Side-chain edits in a minibinder for a Pseudomonas DUF4879 protein

The starting design is an 88-residue, three-helix minibinder modelled against a DUF4879 domain-containing protein from Pseudomonas. Its first two helices lie along the target's strands and loops, while the first and third also meet the target's N-terminal segment. All structures and effects described here are computed, and real binding may differ.

Target: MQLKKRIFAALAVTSLFAAGAAYAGPPVQITVKNLGTADAKYSVIGNNEALTNSSATPKPKDSIAPNQAFTFVVTGPLSPDLTNAFVRYAIGGKTCVFRTAFVKTIAPGGLGGTITYIPKWTKDATASGGASCNATITSANLSNYSWNVEFTIK

Starting design, the initial lead: NNDDDDDDAERIRRFFARIIRGLRRILERHQRKVAAGESSPARYRRIEATAIKAQDAIMAFLQNSDSIELLKDLLEILRELEELLRQV

Predicted starting complex, target first:
């Protein structure tokens, strides 16, 4: 509750940021590989995973068998300058929370010329319960900013 | 009603999208002020550095979501930016 109130107050104060046209952000192709010995189960716990799930095509597979993989695409619905995804898989008590994002950032040194952007892609994998979790950006397109990421759980 | 579980993640991302677009417009406007002699290259670089800090804070939040401290950091950076823009 406190965080919601602070966010809304901040939105009211930031009138310098006039609304622009909203277009979808670049898509990310996500491949989840189960490197473990039991089924990896998909779950949606918080709003970040819920937004990812609603933006995914196809929906993330509920269960990935050992040595199998599943691929889906997430598109950011709100801006061409940002796409991100939060994906949670678990093998029993071993849990991986995976994250990836694209943000279009301003390149320094633009004085006297056109302001240009540097694309930035991030990845993260947070392990709990003894899981082994990895995230790898396998490719990124510098023209349309789409990217591919591989998430592994063991 | 079930508004307690509303789209906080979506609202935060809309806020970030507005910041990212707005920072470009702010720099473009100030670039014109420098060209018109109404500001200096040094002042432009301070505004630019602060804008880049705001973008870095957005990236940090996306890697560590639910961190109220990272969101507080972003808000302080935006306040700093507003102050720089208000100075003549």
């Amino acid at each position: 509750m406190q965080l919601k109130k602070r966010i809304f107050a901040a939105l009211a104060v930031t009138s310098l940021f006039a609304a622009g046209a909203a277009y979808a952000g670049p898509p990310v192709q996500i491949t989840v590989k189960n490197l473990g010995t039991a089924d990896a189960k998909y779950s949606v716990i918080g709003n970040n995973e819920a937004l990812t799930n609603s933006s995914a095509t196809p929906k993330p597979k509920d269960s990935i068998a050992p040595n199998q993989a599943f691929t889906f695409v997430v598109t950011g619905p709100l801006s061409p300058d940002l796409t991100n995804a939060f994906v949670r898989y678990a093998i029993g008590g071993k849990t991986c929370v995976f994250r990836t994002a694209f943000v279009k950032t301003i390149a320094p040194g633009g004085l006297g010329g056109t302001i240009t952007y540097i694309p930035k892609w991030t990845k993260d994998a947070t392990a709990s319960g003894g899981a082994s979790c990895n995230a790898t950006i396998t490719s990124a397109n510098l023209s349309n900013y789409s990217w591919n990421v591989e998430f592994t759980i063991k | 009603n079930n508004d307690d579980d509303d789209d906080d993640a979506e609202r935060i991302r809309r806020f970030f999208a507005r910041i990212i677009r707005g920072l470009r417009r702010i720099l473009e406007r100030h670039q014109r002020k420098v060209a018109a002699g109404e500001s200096s290259p040094a002042r432009y670089r301070r505004i630019e550095a602060t804008a880049i800090k705001a973008q870095d804070a957005i990236m940090a939040f996306l890697q560590n979501s639910d961190s109220i401290e990272l969101l507080k950091d972003l808000l302080e950076i935006l306040r700093e930016l507003e102050e720089l823009l208000r100075q003549v």

Step 1 makes the binder edits L27V and L78F. L27 rests against target I106 and I115, and binder L78 against target F17. The variant is a far poorer predicted binder, with no reliable placement on the target. Valine may fall short of the isoleucines, or phenylalanine may crowd its neighbors.

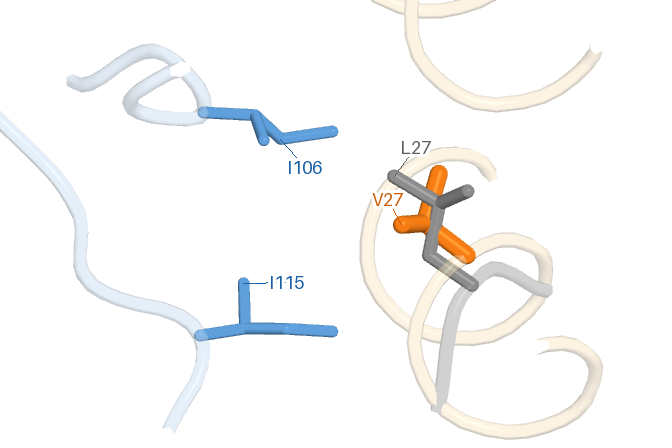
L27V beside target I106 and I115, with the old side chain in gray, the new one in orange and target residues in blue. Each close-up shows one of several predicted models, with close polar atoms joined by dashes; only those that persist from model to model count as bonds in the text.

Step 2 combines L62S and L78A. L62 contacts target N84 and A101, and binder L78 contacts target F17. The result is a large predicted loss, and the binding mode becomes uncertain. Both edits remove nonpolar bulk, which could weaken the interface or the helical bundle itself.

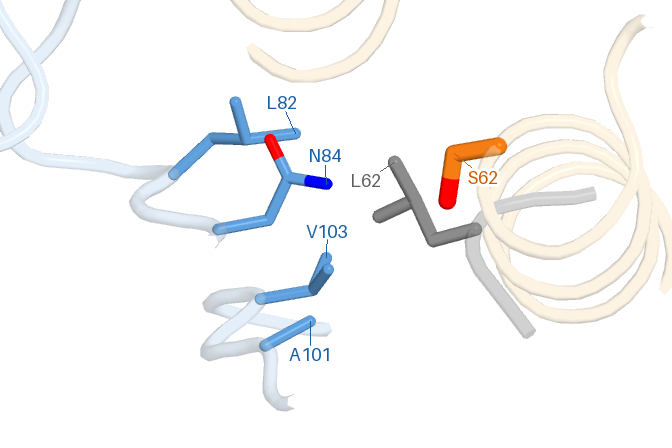
L62S, overlaid on the earlier pose, with target L82, N84, A101 and V103.

Step 3 tests A9H and I68G. A9 sits against target N47 and N48, and I68 against target L3. The pair is computed to be strongly unfavorable and yields no dependable complex. Histidine may be too large for the space, and glycine tends to destabilize helices.

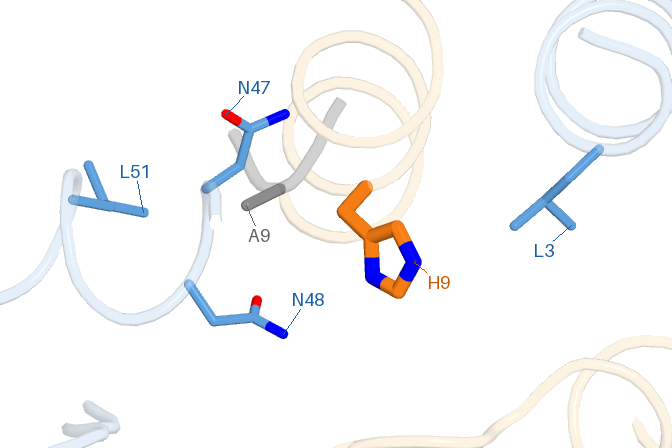
A9H, overlaid on the earlier pose, with target L3, N47, N48 and L51.

Step 4 introduces F15L and L62A, where F15 touches target L11 and L62 touches target N84 and A101. This is predicted to be highly deleterious, leaving the pose unresolved. Both variants that shorten L62 fare badly, suggesting a need for bulk there, although each carries another edit.

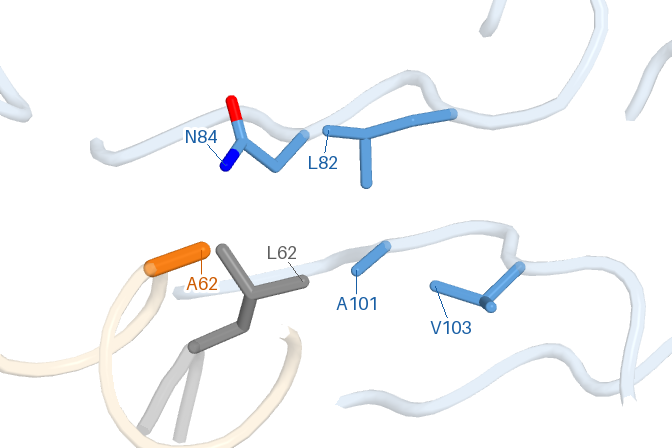
L62A with target L82, N84, A101 and V103.

Step 5 pairs I12F with R25M. I12 has no consistent target partner, and R25 only grazes target A18. A large predicted loss follows, with no trustworthy pose. The original contacts do not explain it.

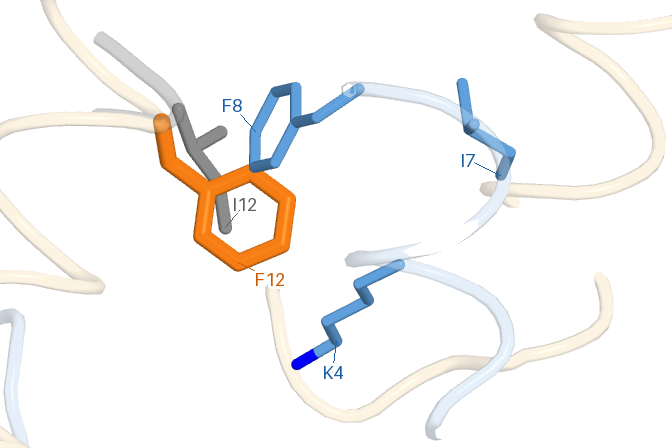
I12F with target K4, I7 and F8.

Step 6 makes D8R and F16W. D8 forms a salt bridge with target K4, and F16 leans on target L82. The variant is a much poorer predicted binder and cannot be placed with confidence. Arginine may repel the lysine, or tryptophan may not fit where phenylalanine does.

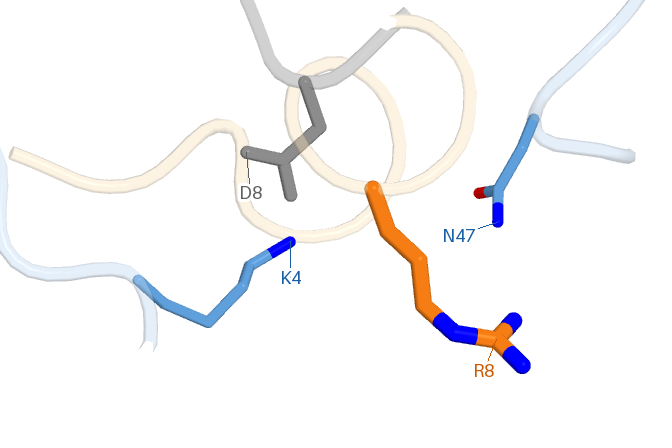
D8R with target K4 and N47.

Step 7 applies E28S and L71S. E28 lies against target I115, and L71 against target I7. The edits are computed to be very unfavorable, again without a settled pose. Serine offers less packing surface and less helix stability at both sites. That such varied edits all unsettle the complex also suggests a fragile starting pose.

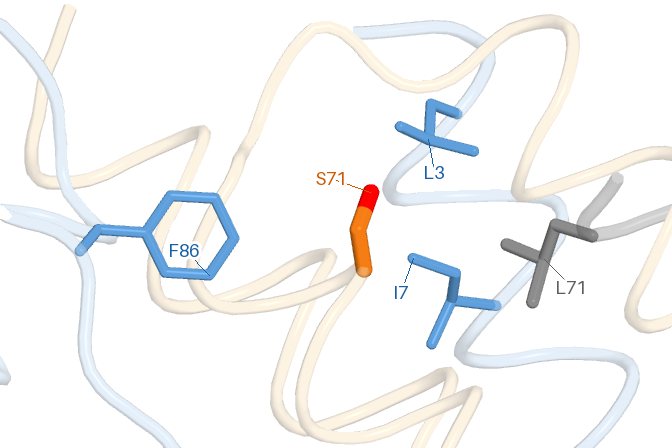
L71S, overlaid on the earlier pose, with target L3, I7 and F86.

Step 8 combines E10I and Q31N. E10 touches target L78, while Q31 hydrogen-bonds to the backbone of target G110 and G113 and contacts target I115. The pair is a predicted gain and becomes the current lead. I10 meets target L51 as well as L78, plausibly suiting these leucines better than a charged group does. N31 keeps the backbone bonds, adds one to target G112 and now rests on target L111, so the shorter amide may fit this glycine-rich loop more closely. Binder S65 loses its hydrogen bond to target N48. The contributions of the two edits cannot be separated.

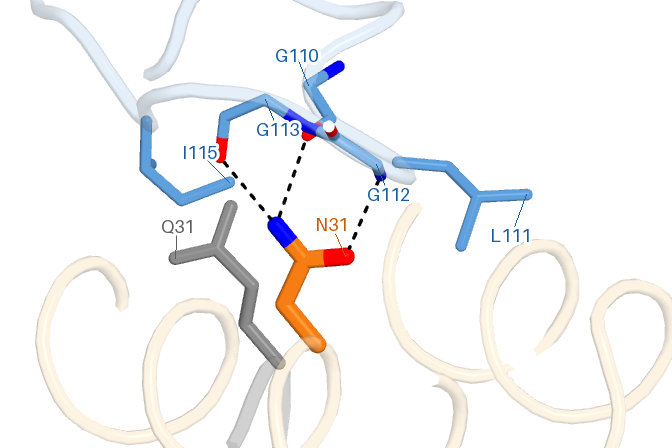
Q31N with target G110, L111, G112, G113 and I115.

Step 9 tests D6M and Q55N. In the current lead, D6 only brushes target N47, while Q55 contacts target T105 and I106 and hydrogen-bonds to the I106 backbone. The edits are predicted to be beneficial, and both are carried forward. M6 settles against target L51 and S54, and N55 bonds to the backbone of both target K104 and I106. Added nonpolar contact and an amide matched to the strand's edge could each help. Binder L23 and I52 also gain contact with target I106, while binder D8 and I19 give up contacts with the target's N-terminal segment, including the K4 salt bridge.

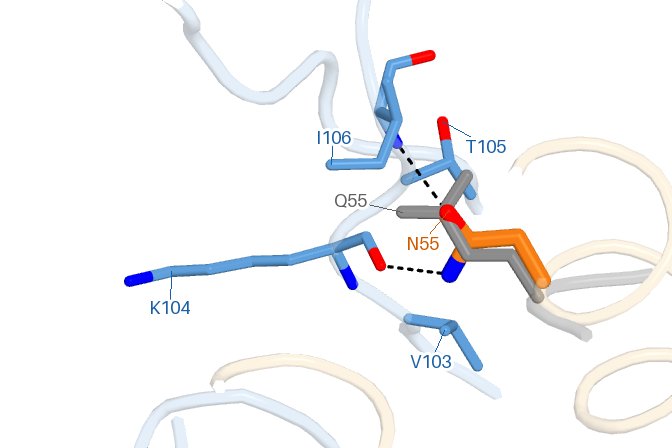
Q55N with target V103, K104, T105 and I106.

Step 10 introduces R24K and Q63M. R24 lies against target I115 and Y117, and Q63 hydrogen-bonds to target T122. The variant is a better predicted binder and takes over as the current lead. K24 keeps the same partners. M63 spreads across target R99 to A101 and T122 to D124, with a backbone hydrogen bond to R99. A flexible nonpolar side chain may cover these strands better than an amide, though the edits are tested only as a pair. Binder I58 and M59 also gain contact with target V103 and A101, respectively.

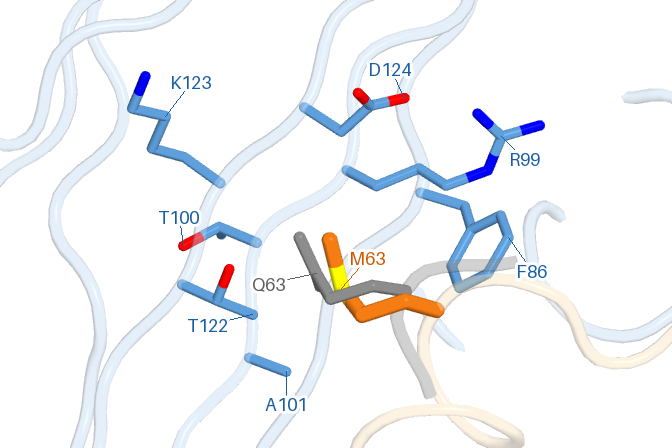
Q63M with target F86, R99, T100, A101, T122, K123 and D124.

Step 11 makes K24R and S65P. K24 contacts target I115 and Y117, and S65, in a binder loop, is again hydrogen-bonded to target N48. The pair is predicted to be neutral, so the current lead stays. R24 keeps the lysine's partners, probably because both offer a long aliphatic stem. P65 trades the hydrogen bond for packing against target N48 and F86.

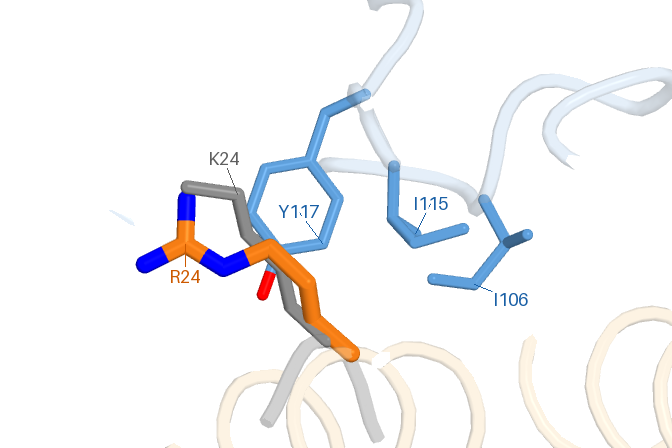
K24R with target I106, I115 and Y117.

Step 12 pairs R13L with R21P. R13 hydrogen-bonds to target N48 and N84 and lies against target L51, L78 and L82, while R21 forms a salt bridge with target D81. The outcome is a large predicted loss, and neither edit is kept. L13 retains only target L78, P21 scarcely reaches target D81 and Y117, and neighboring binder I20 loses its backbone hydrogen bond to Y117. Proline may distort the first helix in addition to removing the salt bridge.

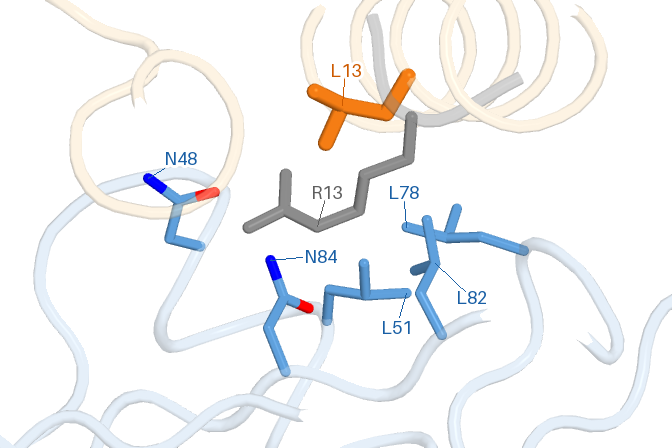
R13L with target N48, L51, L78, L82 and N84.

Step 13 combines R13L with S65P, replacing side chains that both hydrogen-bond to target N48. Predicted binding is essentially unchanged, and the current lead is retained. L13 now contacts target L51, L78 and L82, P65 meets target N48 and F86, and binder N55 loses its bond to target K104. The hydrogen bonds of R13 thus seem dispensable when the leucine patch stays covered, making R21P the likelier source of the loss in step 12.

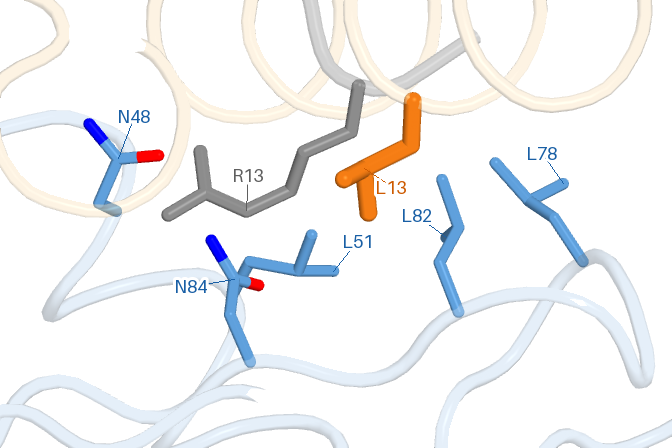
R13L with target N48, L51, L78, L82 and N84.

Step 14 tests D5I and L27R. D5 makes a backbone hydrogen bond to target N47, and L27 rests on target I106 and I115. The pair is predicted to be severely deleterious, with no credible pose, and is dropped. A charge between the isoleucines would plausibly be costly, although an effect of D5I cannot be excluded.

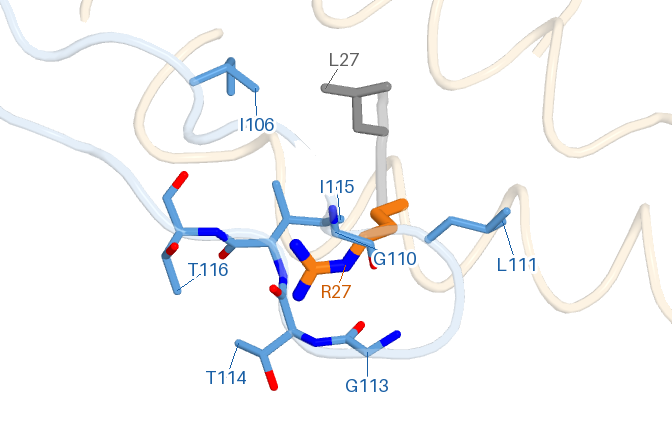
L27R, overlaid on the earlier pose, with target I106, G110, L111, G113, T114, I115 and T116.

Step 15 applies D5S and K24R, at the backbone contact with target N47 and the packing contact with target I115 and Y117, respectively. The effect is computed to be neutral, and the current lead stands. Both contacts persist, as expected if the first does not need aspartate and the second accepts either basic residue.

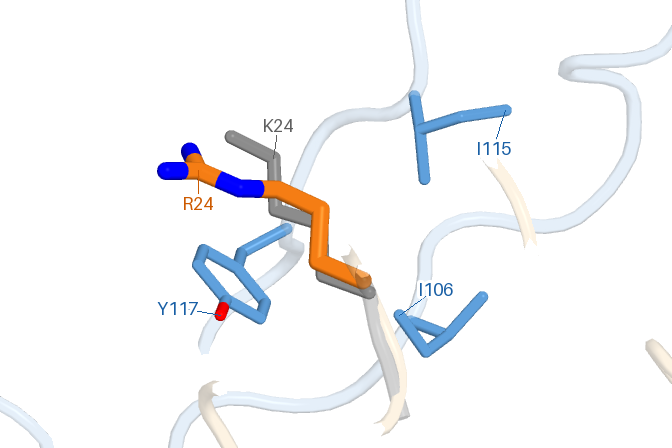
K24R with target I106, I115 and Y117.

The best design overall is that of step 10, carrying D6M, E10I, R24K, Q31N, Q55N and Q63M. It is a far better predicted binder than the start, with a confidently modelled interface that no longer involves the binder's third helix or the target's N-terminal segment.

Final design: NNDDDMDDAIRIRRFFARIIRGLKRILERHNRKVAAGESSPARYRRIEATAIKANDAIMAFLMNSDSIELLKDLLEILRELEELLRQV

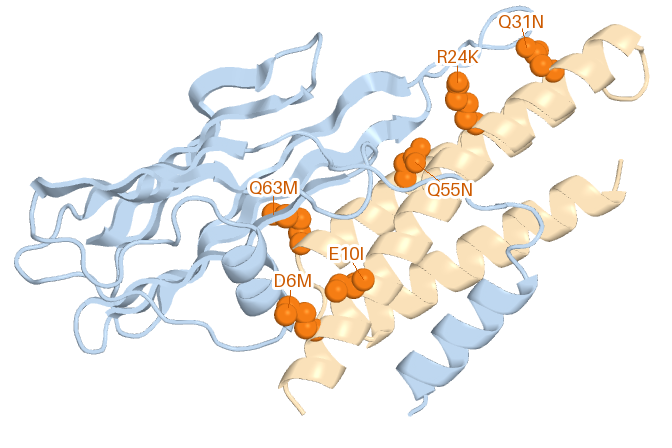
The final complex, with the target in pale blue, the binder in pale orange and side chains that differ from the start as orange spheres.

For this target, the predictions favor nonpolar cover of three surfaces. Binder M6, I10 and the stem of R13, or a leucine in its place, cover the patch of target L51, L78 and L82. Binder L23, L27 and I52 meet target I106, with L27 also reaching I115. Binder M59 and M63 span the strands around target A101 and T122. Short amides at binder positions 31 and 55 are favored for reaching the target backbone at G110 to G113 and at K104 and I106. Binder R21 and D56 pair with target D81 and K120, while position 24 accepts lysine or arginine and position 65 serine or proline.

The predictions argue against proline within the first helix, a shorter or charged residue at binder position 27, and trimming L62 or the nonpolar residues of the third helix. Because every edit is tested with a partner, these preferences for single positions remain inferences.